A tyrosine on one of the target's loops stands out at this site, offering its ring to a binder tryptophan while hydrogen-bonding to the binder's backbone. The target is a cupin fold metalloprotein from Pontiella, annotated as containing a WbuC N-terminal domain. The binder is a 65-residue miniprotein with a long opening loop and two helices. All structures and binding effects here are computed, and none is measured.

Target sequence: MTEKTDYPMALPPPDGPLTAIGEELLAGGKAASRKSPRGRIIQPLHKQGGDLLQRMLNTLQPGSYIRPHRHAPGRGESIVVLSGTLLYLTFTEEGAVDVVLRLKAGAPEFGVDTEGGIWHCFMALEPDTVLFEVKPGPYDAKADKEFAPWAPEEYSPESAAYLGELLDYAAKHHTCISMKWPDEP

Starting binder: MNEYDEWDDTAEGIPSNEAAGLAYLASQLEILMRRLKKIGDEDSLAMAAEVEQMIKEIKQMLREM

Mutations always refer to the binder. Each candidate is built on and compared with the working design, meaning the best so far.

Problem. What is the expected affinity change for the p.Ile39Val variant?

Solution. None to speak of. Binder Ile39, in the first helix, only grazes target Asp168, and the smaller valine does the same. The missing carbon probably contributed little. The starting binder remains the working design.

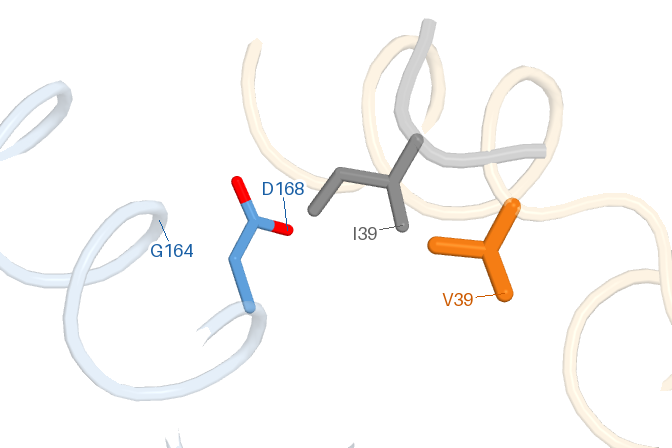
The p.Ile39Val site near target Gly164 and Asp168, with the old side chain gray, the new one orange and target residues blue. Here and below, any dashes link polar atoms that lie close in one sampled model; only those that persist from model to model count as bonds in the text.

Problem. Is binding predicted to be tighter or looser after p.Arg35Ile?

Solution. Neither, really. Arginine and isoleucine at this first-helix position both rest against target Gly164, so the contact appears to need no positive charge in this pose. The mutation is not kept.

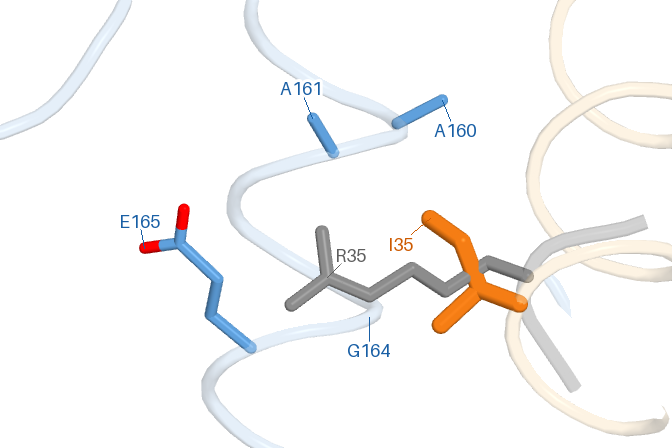
The p.Arg35Ile site beside target Ala160, Ala161, Gly164 and Glu165.

Problem. Can you tell how modelled binding shifts, if at all, with p.Glu12Ala/p.Ser16Phe?

Solution. It shifts downward. In the binder's loop, Glu12 forms a salt bridge with target Arg67, whereas alanine keeps only the packing against Phe147. Binder Ser16 shares a backbone hydrogen bond with target Asp6, but phenylalanine finds no lasting partner, and nearby backbone bonds also disappear. Either mutation could be responsible, and both are dropped.

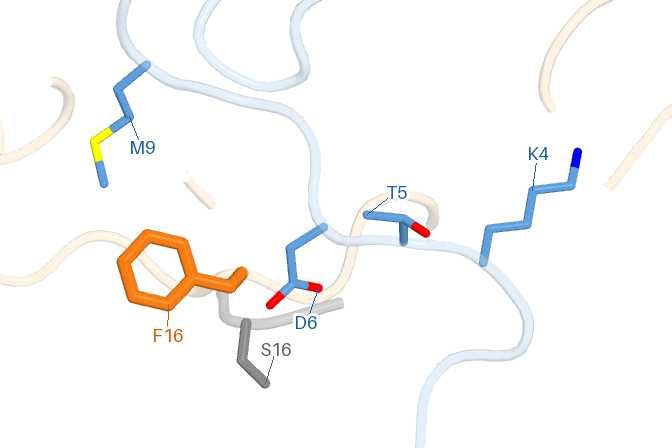
The p.Ser16Phe site with target Lys4, Thr5, Asp6 and Met9.

Problem. What affinity change is expected for p.Leu32Gly?

Solution. An increase. Binder Leu32, in the first helix, lies against target Leu167. With glycine the binder repositions, and residue 32 brushes target Pro62 and Gly63. Binder Tyr4 gains contact with target Pro44 and binder Ala11 with target Arg38, although the salt bridge from binder Asp8 to Arg38 is lost. Removing the side chain may let the helix settle more favorably. This becomes the working design.

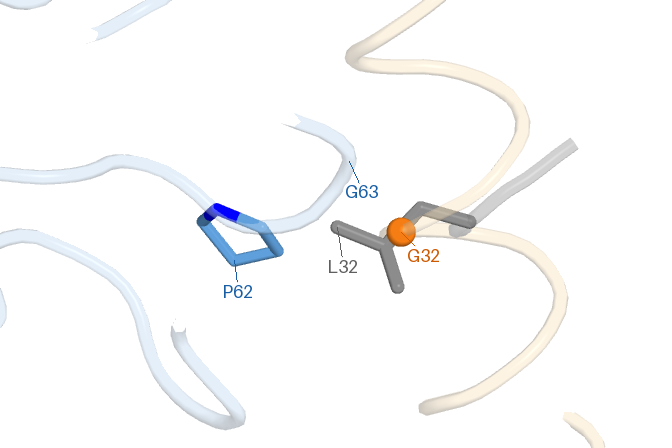
The p.Leu32Gly site near target Pro62 and Gly63, with the old binder laid onto the new pose.

Problem. Tighter or looser predicted binding after p.Asp9Ser/p.Glu12Asp?

Solution. Tighter. Binder Asp9 pairs with target Lys135 but also sits near the like charge of Glu77. Neutral serine hydrogen-bonds to Lys135 without that repulsion, though it gives up contact with target Lys145. Further along the loop, the shorter Asp12 preserves the salt bridge to target Arg67 and the hydrogen bonds with Glu154. Charge relief is a plausible explanation, but neither mutation is tested alone. Both are carried forward.

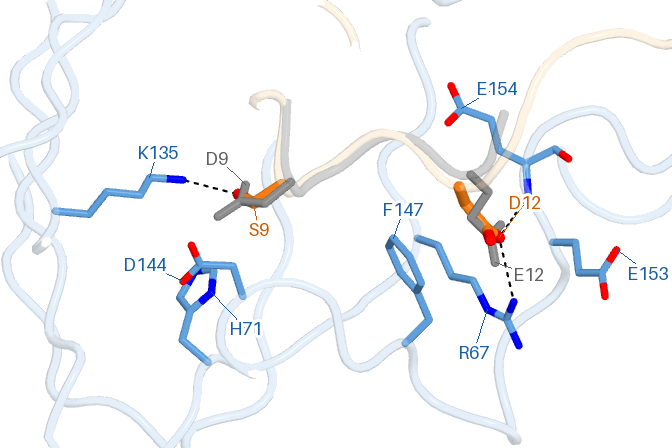
The p.Asp9Ser/p.Glu12Asp sites among target Arg67, Lys135, Phe147 and Glu154.

Problem. How does computed binding shift, if at all, with p.Gly13Gln/p.Arg35Ser/p.Met47Leu?

Solution. It shifts sharply downward. Gln13 adds loop bulk against target Glu153, Glu154 and Tyr155, which glycine at most brushes. In the current pose binder Arg35 forms a salt bridge with target Asp168, and serine loses it. Leu47, in the second helix, keeps methionine's contacts with target Glu126 and Pro127. The lost charge pair or reduced loop flexibility may be to blame. The working design stands.

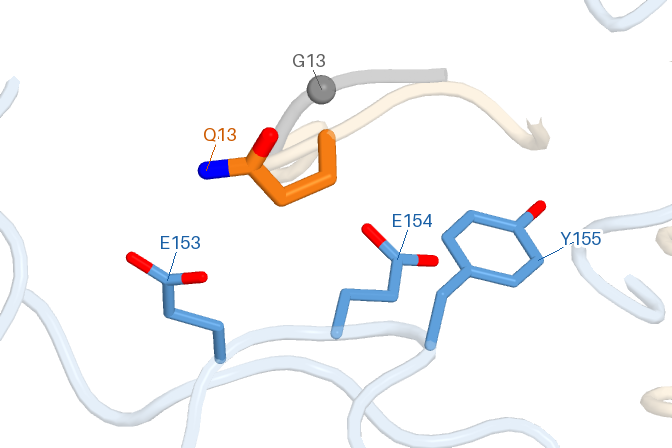
The p.Gly13Gln site against target Glu153, Glu154 and Tyr155.

Problem. What is the expected affinity change for p.Glu6Pro/p.Tyr24His?

Solution. A large decrease. Pro6 keeps the loop's backbone hydrogen bond to target Tyr139, but nearby binder Tyr4 loses its packing on target Pro12, Pro13 and Pro44. In the first helix, Tyr24 hydrogen-bonds to target Ser159 and the backbone of Tyr155, while the shorter histidine only packs against Tyr155. Both a stiffened loop and the missing bonds could contribute. Neither mutation is retained.

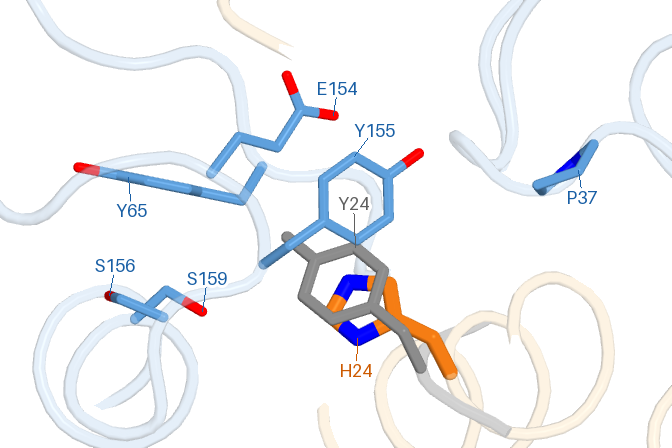
The p.Tyr24His site with target Pro37, Glu154, Tyr155 and Ser159.

Problem. Should we predict tighter or looser binding after p.Ile14Thr/p.Ala19Lys/p.Lys59Glu?

Solution. Neither, really. Loop residue 14 skims target Met9, Arg38 and Tyr155 as either isoleucine or threonine. Helical positions 19 and 59 have no stable target partner before or after, which probably explains why their charges matter little here. The working design is unchanged.

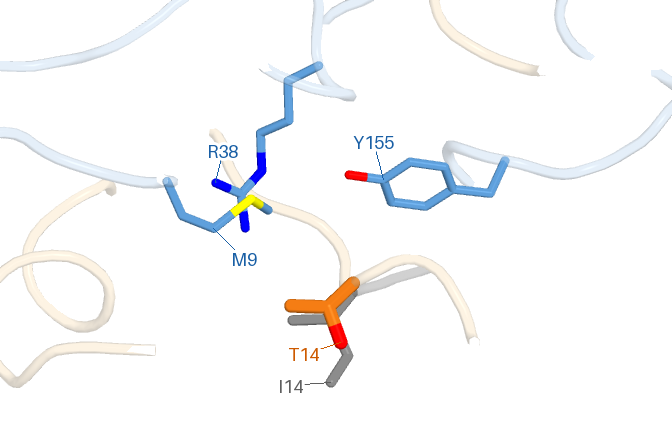
The p.Ile14Thr site near target Met9, Arg38 and Tyr155.

Problem. Which way, if any, does predicted binding shift with p.Asp12Gln/p.Glu18Ala/p.Leu36Trp?

Solution. Steeply downward. The candidate cannot be placed reliably on the target, so its contacts are unknown. Glutamine lacks the charge that binder Asp12 offers target Arg67. Alanine lacks the side chain that binder Glu18 uses to bond to the backbone of target Thr5. Tryptophan adds bulk where binder Leu36 only skims target Pro62 and Leu125. Any of these could matter, and all are discarded.

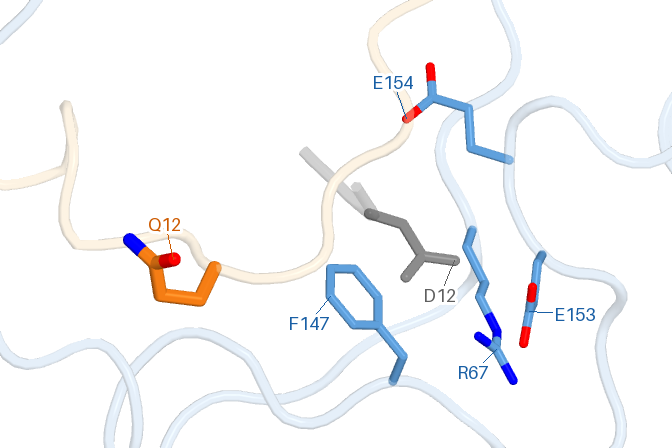
The p.Asp12Gln site near target Arg67, Phe147, Glu153 and Glu154, with the variant laid onto the earlier pose.

Problem. What change in affinity is expected from p.Gly13Ser/p.Asn17Tyr/p.Ile39Trp?

Solution. A large decrease. Binder positions 13 and 17 touch the target only lightly before and after. Trp39 reaches target Leu125, Trp181 and Pro182, where isoleucine has no regular partner. These contacts do not explain the decline. Both candidates that replace Gly13 fare poorly, hinting that the loop needs its flexibility, but each carries other mutations. This set is dropped.

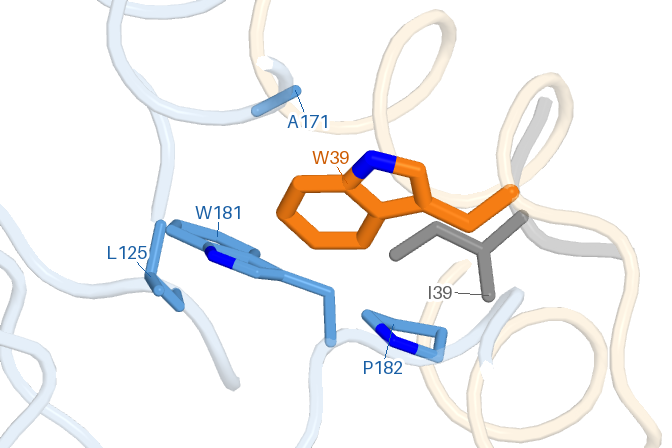
The p.Ile39Trp site with target Leu125, Ala171, Trp181 and Pro182.

Problem. Is modelled binding tighter or looser after p.Ala19Lys/p.Gln28Arg/p.Glu30Val?

Solution. Tighter. All three lie in the first helix, and the binder changes pose. Lys19 now leans on target Tyr155 and Val30 on target Ala160, where the old residues have no firm contact. Arg28 gives up glutamine's hydrogen bond to the backbone of target Gly63 and merely brushes Pro62 and Gly63. Valine's nonpolar surface plausibly suits Ala160 better than glutamate does. Lys19 also appears in an earlier candidate with no gain, so any benefit from it may depend on this pose. All three enter the working design.

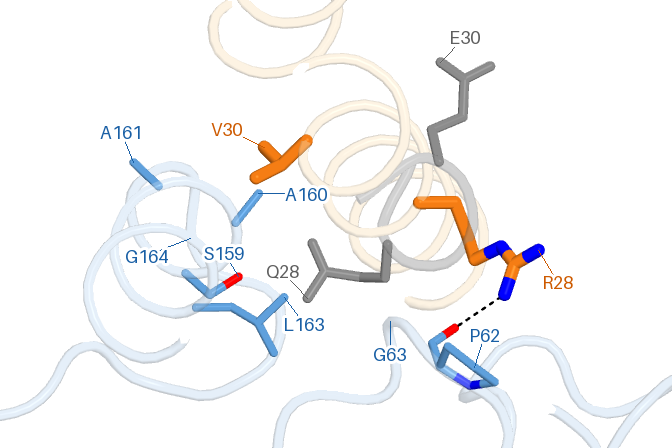
The p.Gln28Arg/p.Glu30Val sites near target Pro62, Gly63, Ala160 and Leu163.

Problem. Can you say how computed binding shifts, if at all, with p.Pro15Leu/p.Ser27Gln/p.Arg34Gln?

Solution. It shifts far downward. Leu15 loses the loop proline's packing on target Tyr155. In the first helix, Gln27 keeps serine's bond to target Gly63 and adds one to Ser159, while Gln34 trades arginine's salt bridge with target Asp168 for hydrogen bonds. The pose moves, and binder Asn2 and Tyr4 lose their hold on the target. The new polar contacts apparently cannot compensate, and the set is not kept.

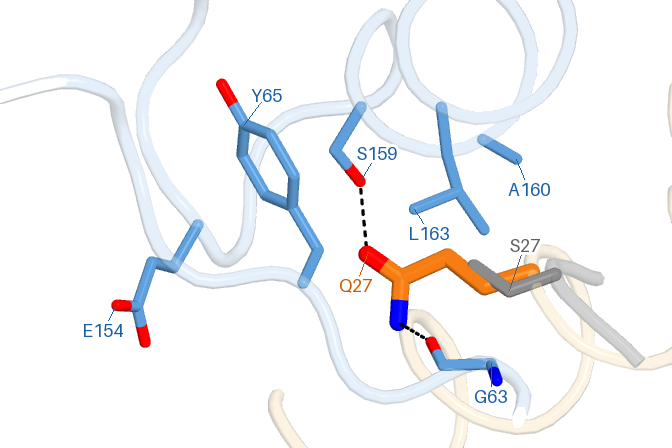
The p.Ser27Gln site among target Gly63, Ser159, Ala160 and Leu163.

Problem. What is the expected affinity change for p.Ala20Leu?

Solution. A large decrease. Binder Ala20, in the first helix, nestles against target Pro37 and Tyr155. Leucine instead meets Arg38 and Glu154, the pose shifts, and binder Asp12 loses its backbone bond to target Glu154. The space seems to suit a methyl group and to be too tight for leucine. Alanine stays.

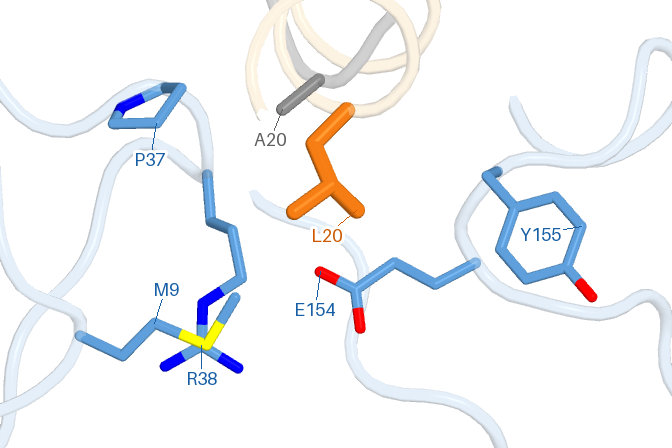
The p.Ala20Leu site with target Pro37, Arg38, Glu154 and Tyr155.

Problem. Tighter or looser binding, by prediction, after p.Thr10Trp?

Solution. Much looser. Binder Thr10 hydrogen-bonds to target Arg40 through both backbone and side chain, and lies against Ile66. With tryptophan no trustworthy pose emerges. The large ring removes the hydroxyl and probably cannot fit this part of the loop's seat. Threonine stays.

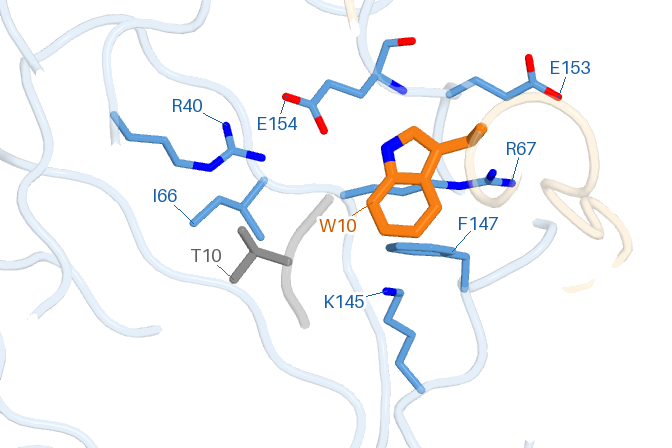
The p.Thr10Trp site near target Arg40, Ile66 and Phe147, with the variant laid onto the earlier pose.

Problem. How does modelled binding shift, if at all, with p.Tyr4Val/p.Arg28Met?

Solution. It shifts downward. Binder Tyr4 covers target Pro12 and Pro13, while valine touches Pro13 and Pro44. Met28 packs more widely than arginine, reaching target Tyr65, Ala160 and Leu163, but the pose moves and binder Asn2 loses its bond to target Ala10. Aromatic rings pack well on prolines, so losing tyrosine may outweigh the helix contacts, though the two effects are not separated. Both mutations are left behind.

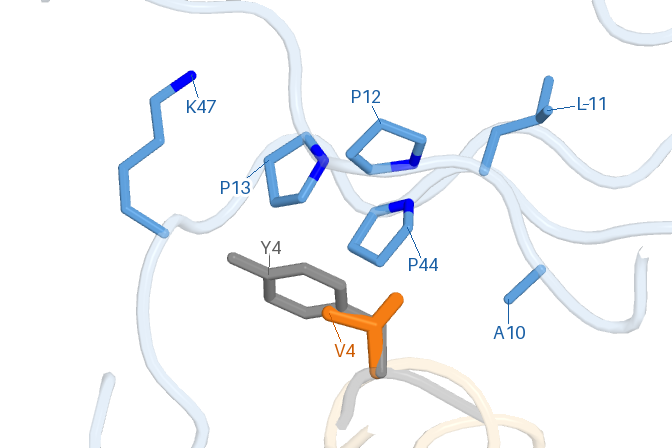
The p.Tyr4Val site beside target Ala10, Pro12, Pro13 and Pro44.

Problem. What affinity change is expected for p.Asp8Trp?

Solution. A large decrease. In the working design, binder Asp8 again forms a salt bridge with target Arg38, and it also touches Ile42 and bonds through its backbone to Lys145. Tryptophan holds none of these. The pose changes, and neighboring loop residues release target Tyr139 and Lys135. A small acid here appears to anchor the loop, so aspartate stays.

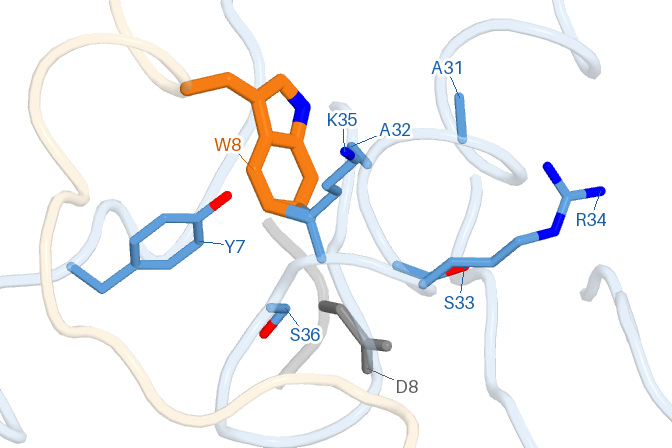
The p.Asp8Trp site near target Tyr7 and Ala31 through Ser36, with the old binder laid onto the new pose.

The best design overall carries p.Asp9Ser/p.Glu12Asp/p.Ala19Lys/p.Gln28Arg/p.Glu30Val/p.Leu32Gly. It is predicted to bind far better than the start, and its interface is modelled with confidence.

Final binder: MNEYDEWDSTADGIPSNEKAGLAYLASRLVIGMRRLKKIGDEDSLAMAAEVEQMIKEIKQMLREM

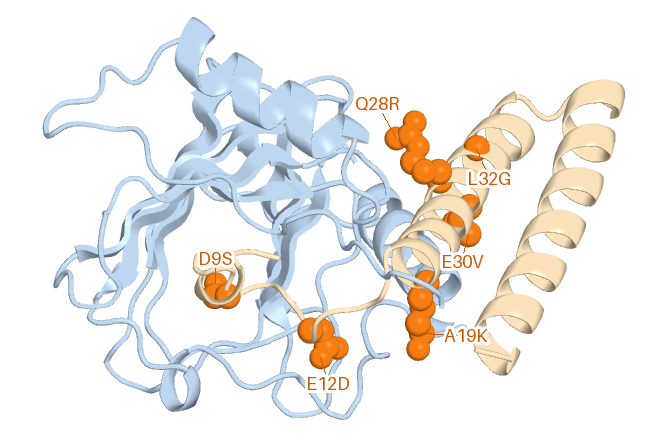
The whole final complex, with the target pale blue, the binder pale orange and side chains that differ from the start as orange spheres.

Against this target, the predictions favor a closely fitted loop of mostly small, polar residues. Binder Asp8 and Asp12 supply acids for target Arg38 and Arg67, Thr10 offers a hydroxyl to target Arg40, and neutral Ser9 reaches target Lys135. Aromatic side chains sit just before this stretch, with binder Tyr4 on target Pro12 and Pro13, and binder Trp7, never varied, against target Pro44, His46 to Gly49 and Tyr139.

Along the first helix, the predictions favor a small residue at 20 beside target Pro37 and Tyr155, and glycine over leucine at 32. With less certainty, since they change only in groups, they favor Tyr24, a nonpolar Val30 against target Ala160, and a positive Arg34 facing target Asp168. They argue most clearly against bulk at binder positions 8, 10 and 20, and suggest leaving Gly13 and Pro15 alone. Extra packing elsewhere is not expected to make up for disturbing the loop.